# Reshaping a minibinder against a bacterial glyoxalase

The target, a bacterial glyoxalase: MGAKALNHVAIVVDDIEKANQFYGRLLRLRQLERPPEVIAGGPGAWYKLGNRQLHIFVGPGARETSIRHFGLVVEGMDTLVERLRAAGFELEDAFSFGEFKRRKFVRDPFGNLIELMSQE

The starting minibinder, 92 residues long: GKRFSELSRAEQVARVAREEGPEIKAARRKLDRAEKYSEDKILILKASITDMLMEALGVSQEEVARIVAEAPGTPASQARALLEAIEEILAQ

Predicted starting complex, target first:
Amino acid sequence: MGAKALNHVAIVVDDIEKANQFYGRLLRLRQLERPPEVIAGGPGAWYKLGNRQLHIFVGPGARETSIRHFGLVVEGMDTLVERLRAAGFELEDAFSFGEFKRRKFVRDPFGNLIELMSQE
Amino acid sequence: GKRFSELSRAEQVARVAREEGPEIKAARRKLDRAEKYSEDKILILKASITDMLMEALGVSQEEVARIVAEAPGTPASQARALLEAIEEILAQ
């Protein structure tokens, strides 16, 4: 027996207001309440990813970049892309294959790489 | 129509060959002019090429690592070697 499912992913940022702008307002993720013991540990944010979670915390190592990424299934790709571009973010096209007909990469303000994937 | 995951490997390769030609040509043009692009954009392109090789065309992680190790040490040269591998597979 072994691992059964993804529970959450975590990223590091150094400006929680910019992170909330990107993940909450631009990506339209729904913010979750953090438990009191987590709030006591310092600033951060939790977001819903389907039945899983994105955890954002402020800490050392923000702005380190690599090609490590996670993928988000999105709806309304053209509208999302327009919104991201209007806010100054560059998107890179990716090859389409598998169940997703469109794929794009974008870096958040801290260099975290996000793959956006659409079935439409 | 069938979902991509329901296709045989040969059918997956044929679909990529039929449908991704313009994107492959665009990637080659970008790599031919790699000095016009930031290293970060080239690294993201390399990641996309790697995903195609492994996820759509069935190339093992070991073979991808070998291609990268044998290329000259810049991200652009590594991406070009990986793209050549896609083109070779699709030409068969």

The site centred on a target loop running from E90 to E99, with acidic residues at its ends and two phenylalanines, F95 and F97, in between. Nearby lay the target's I67 and the strand residues F105, R107 and L113. The binder met this surface mainly with helices 2 and 3.

All structures and binding effects here were computed, not measured. Each round was compared with the working design, the best one up to that point.

## Round 1: E23F + K41R + I44R

Binder E23 rested on target F95, K41 formed salt bridges with target E90 and E92, and I44 packed against target E92, F105 and L113. Replacing all three was predicted to be deleterious, and no reliable complex emerged. A charged arginine may fit poorly between F105 and L113, though it was never tested alone.

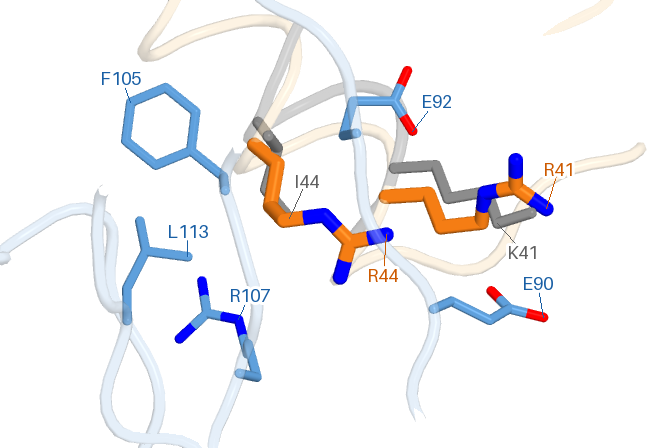
I44R and K41R near target E90, E92, F105, R107 and L113, with old side chains gray, new ones orange and target residues blue. Each close-up shows one of several predicted models, with close polar atoms joined by dashes; a bond that most other predictions lack is treated as absent in the text.

## Round 2: F4Y + K30L + D40R

The binder's F4 touched target G98, while K30 and D40 paired with target E92 and R107, respectively. Computed binding went down, and the binder's placement became uncertain. The changes removed two complementary charges and put a positive one where it would face R107, a plausible explanation.

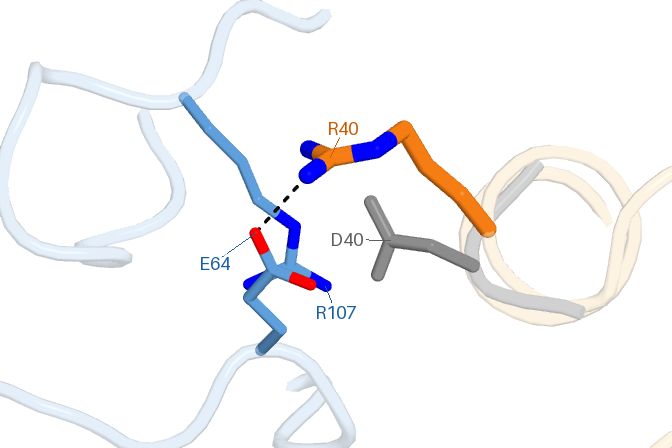
D40R with target E64 and R107.

## Round 3: I24L + A34G + A56P

Binder I24 lay against target F95 and A56 against target F97, while A34 had no lasting contact. The trio was predicted to be deleterious. With no dependable structure the cause stayed open, although proline and glycine can both disturb a backbone.

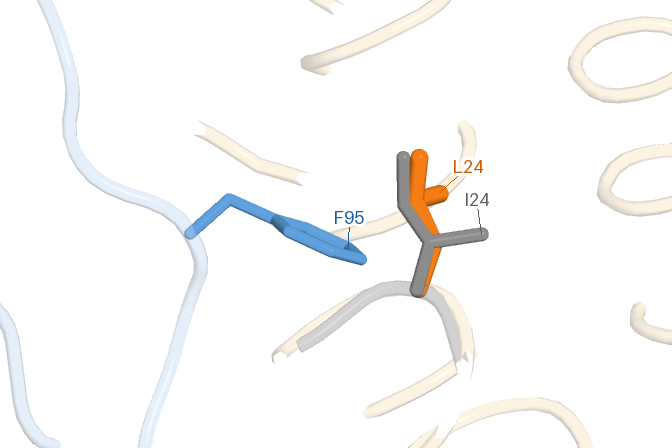
I24L beside target F95.

## Round 4: L43R

L43, on binder helix 3, only grazed target I67. This single change was predicted to be beneficial and entered the working design. The arginine also just grazed I67, so that contact did not explain the gain. A polar side chain may simply suit this edge of the interface.

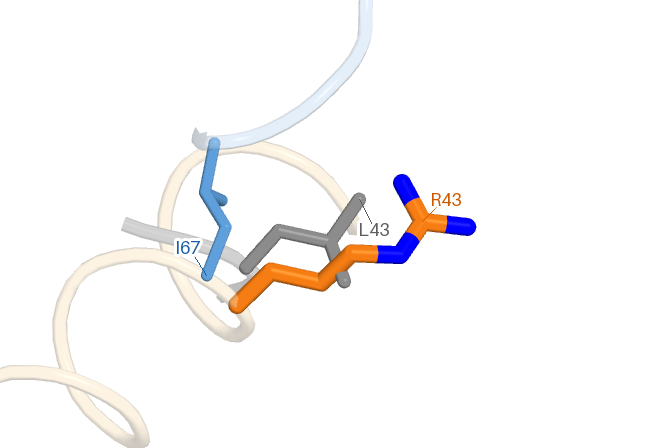
L43R beside target I67.

## Round 5: R3L + S48V

Binder R3 leaned on target E99. S48 sat against target A94 and hydrogen-bonded to the backbone of F95. With both replaced, computed binding went down and no convincing pose remained. Valine has no hydroxyl for that bond and is bulkier than serine, which may have mattered so close to the loop.

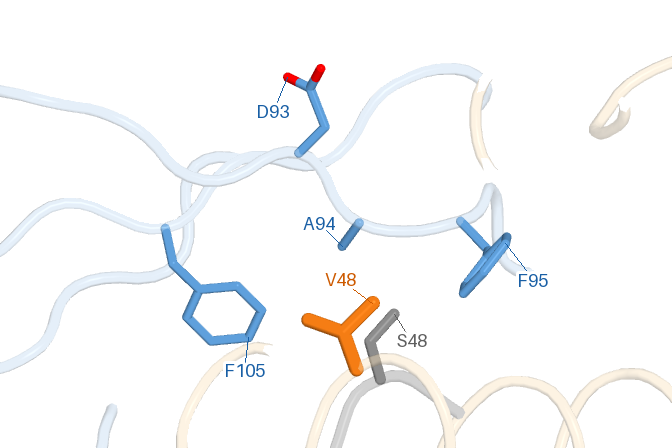
S48V with target D93, A94, F95 and F105.

## Round 6: E20Q + A56G

The binder's E20 packed on target S96, and A56 on target F97. Computed binding went up, and both changes were carried forward. Q20 added a hydrogen bond to the S96 backbone, G56 drew away from F97, and binder F4 now reached that ring. Glutamine can donate a hydrogen bond where glutamate cannot, but the credit belonged to the pair.

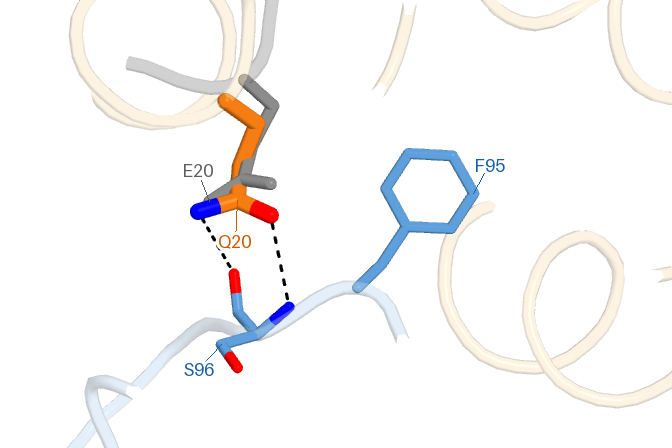
E20Q with target F95 and S96.

## Round 7: R3K + D51P

Binder R3 now barely reached target E99, while D51 touched target F97 and formed a salt bridge with R103. The pair was predicted to be neutral, and the working design stayed as it was. K3 made no stable contact, P51 still touched F97, and binder S48 lost its hydrogen bond. Apparently the salt bridge at position 51 was dispensable.

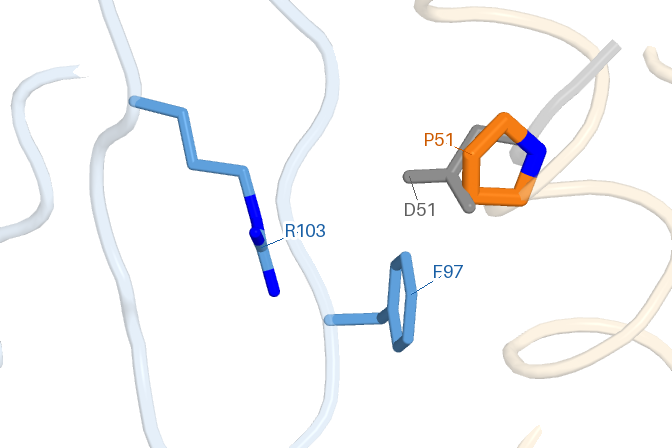
D51P with target F97 and R103.

## Round 8: V16I + I24W + D51N

Binder V16 had no regular partner, I24 contacted target F95, and D51 lay by target F97 and R103. The set was predicted to be beneficial and became the working design.

I16 now reached F97, and W24 packed on F95. N51 only brushed its neighbours, and binder Q20 let go of target S96. Larger nonpolar side chains around the two phenylalanines probably outweighed the lost polar contacts.

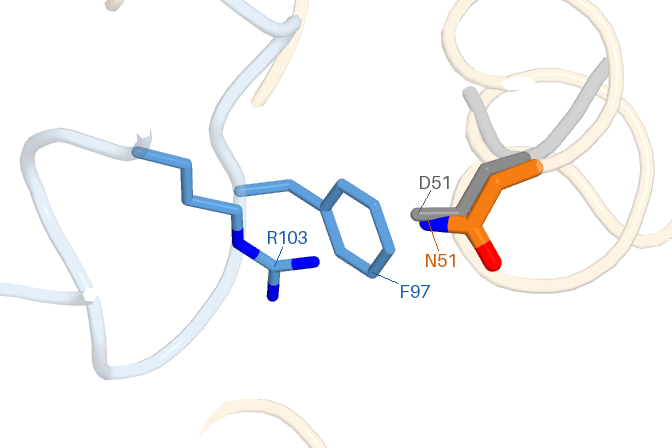
D51N with target F97 and R103.

## Round 9: E23D + S48E + N51H

Binder E23 touched target F95, S48 bonded to that residue's backbone, and N51 skimmed target F97 and R103. Computed binding went down sharply.

The binder shifted. D23 hardly reached F95, H51 had no steady partner, and binder F4 lost its hold on target F97, G98 and E99. E48 gained a salt bridge with R103 and packed on target F95 and F105, but gave up the backbone bond. Its long side chain may have pushed the binder out of register.

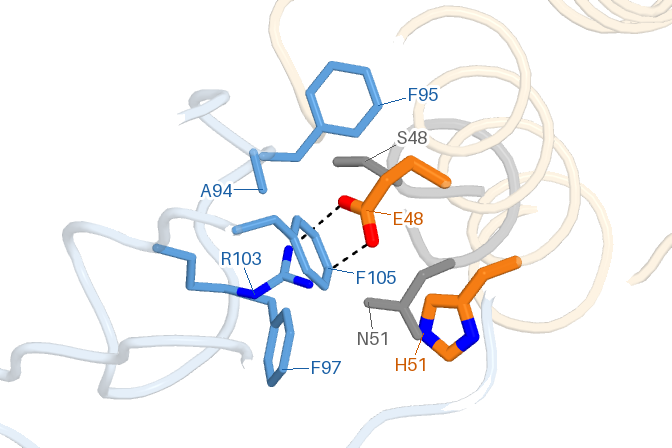
S48E and N51H with target A94, F95, F97, R103 and F105.

## Round 10: S77A

S77, in binder helix 5, made no persistent contact with the target. Alanine there was predicted to be deleterious. It made no contact either, so the interface offered no explanation.

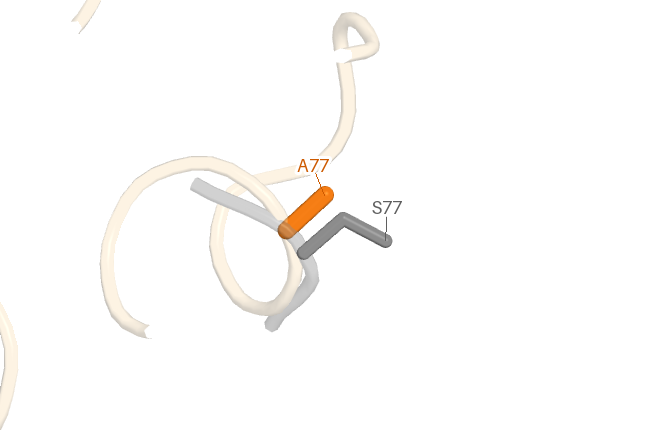
S77A, with no target residue close enough to draw.

## Round 11: F4L + K30Q + E55V

Binder F4 covered target F97 and G98 and made a backbone hydrogen bond to E99. K30 paired with target E92, and E55 lay along F97. These changes were predicted to be strongly deleterious, leaving no trustworthy complex. As in round 2, F4 and K30 changed together, so either or both may have mattered, as may E55.

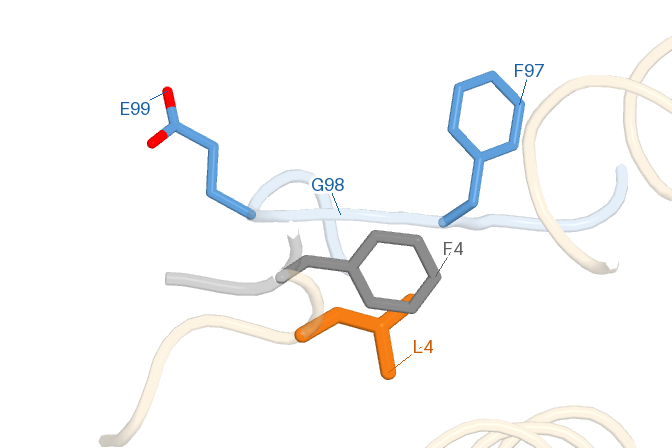
F4L with target F97, G98 and E99.

## Round 12: A47L + T50I + M52L

On binder helix 3, A47 scarcely touched target I67, T50 had no steady contact, and M52 spanned target F95 and F97. Computed binding went up, and all three joined the working design.

L47 packed against target I67, H69 and F105, L52 kept both phenylalanines, and I50 stayed out of contact. Binder E23 gained a hydrogen bond to the target's S96 backbone and I44 packed on E92, while F4 left F97 and R43 lost a bond to the target's T65 backbone. Leucine filling space that alanine had left empty was a likely contributor, though it was not isolated.

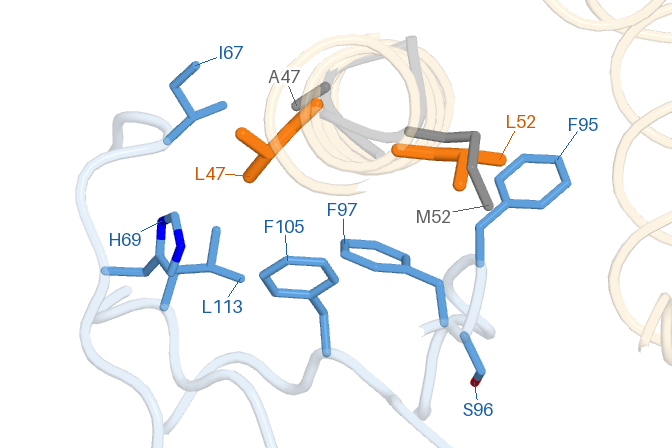
M52L and A47L with target I67, H69, F95, S96, F97, F105 and L113.

## Round 13: E23L + I49T + A65D

Binder E23 now packed on target A94 and F95 as well as bonding to S96. I49 touched F95, and A65 had no target partner. The combination was predicted to be deleterious.

L23 lay along target D93 to F95 but could not make the hydrogen bond, although binder Q20 picked one up. T49 barely met F95, binder A27 lost it, and D65 made no contact. Looser packing around that ring may have been the cost.

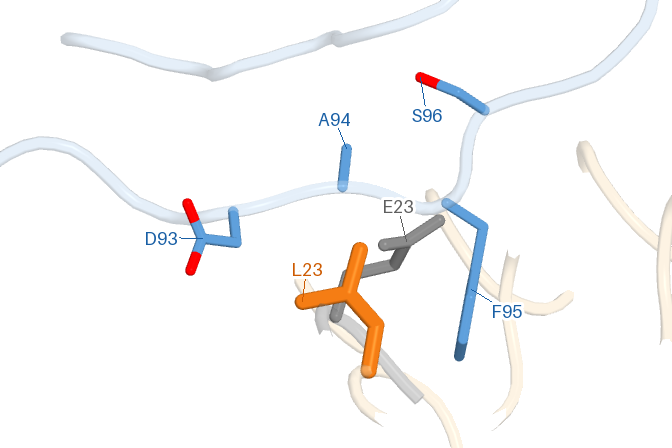
E23L with target D93, A94, F95 and S96.

## Round 14: E23A + I49N + E55R

Binder E23 and I49 both contacted target F95, with E23 also bonded to S96, and E55 rested on target F97. Computed binding fell steeply, and the complex could not be modelled with confidence. Shortening one neighbour of F95 and making another polar probably stripped away packing, and the charge reversal may have added to the damage.

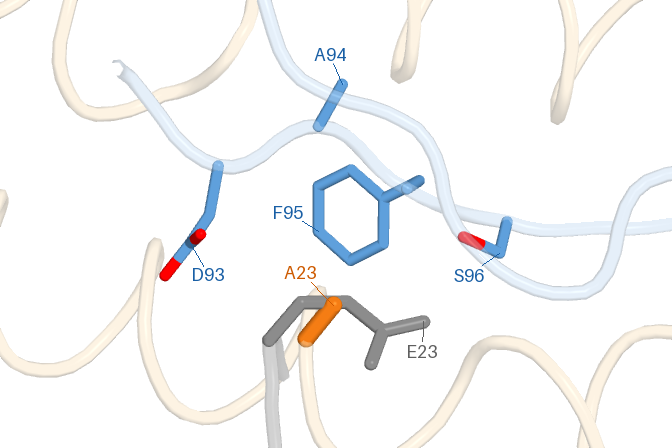
E23A, laid onto the earlier design's pose, with target D93, A94, F95 and S96.

## Round 15: E23R + L52M + L83Y

Binder E23 held target A94 to S96, L52 bridged target F95 and F97, and L83 just brushed F95. The prediction for this set was deleterious.

M52 kept both rings, Y83 packed on F95, and binder Q20 again bonded to S96. R23 still touched F95, but lacked the hydrogen bond and sat near target R102. Repulsion between the arginines may have offset the added packing.

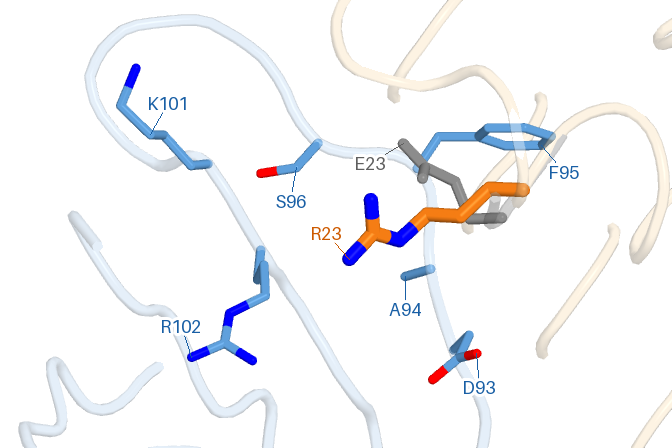
E23R with target D93, A94, F95, S96, K101 and R102.

## Round 16: I49T + S77A + R80K

Binder I49 packed on target F95, whereas S77 and R80 had no consistent target contact. Computed binding went down a long way, with no credible pose. S77A had been unfavourable alone and I49T had appeared in another losing set, so both may have contributed.

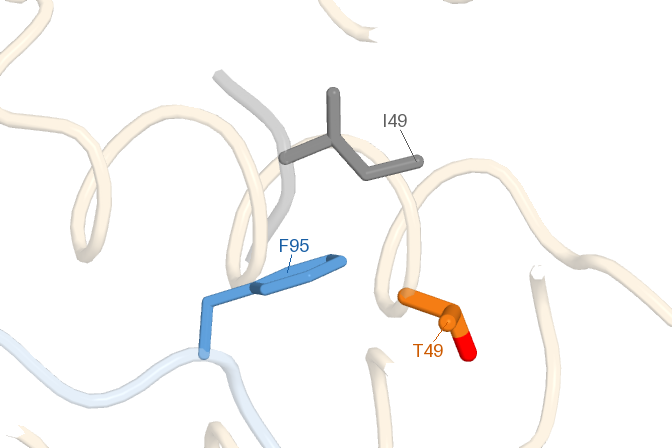
I49T, laid onto the earlier design's pose, beside target F95.

## The best design

The working design from round 12 finished on top: GKRFSELSRAEQVARIAREQGPEWKAARRKLDRAEKYSEDKIRILKLSIINLLMEGLGVSQEEVARIVAEAPGTPASQARALLEAIEEILAQ

It carried V16I + E20Q + I24W + L43R + A47L + T50I + D51N + M52L + A56G. Its predicted binding was far better than the start's, and its interface was modelled with confidence.

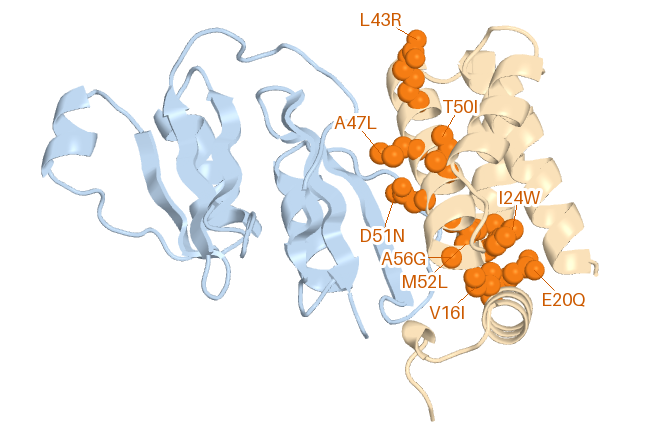
The final complex, with the target pale blue, the binder pale orange and side chains that differ from the start as orange spheres.

## What this target wants

The predictions favour nonpolar packing around the target's two loop phenylalanines. Binder W24, A27, I49 and L52 surrounded F95, while I16, L52 and the stalk of E55 met F97. Hydrophobic side chains at binder positions 44 and 47 covered target F105, with I44 extending to L113 and L47 to I67 and H69.

They also favour keeping the polar partners: a small serine at binder position 48 and glutamate at 23 for the loop backbone, lysines at 30 and 41 for target E92 and E90, and aspartate at 40 for target R107. Binder F4 held the loop's far end at G98 and E99. Arginine was preferred over leucine at 43, and serine over alanine at 77, for reasons the contacts did not reveal.

The modelled results argue against polar residues at binder position 49, charge at 44, bulk at 48, and positive charge facing target R102 or R107. Every set that replaced E23 also fared worse. Most of these changes came in groups, so the warnings are inferences about each position.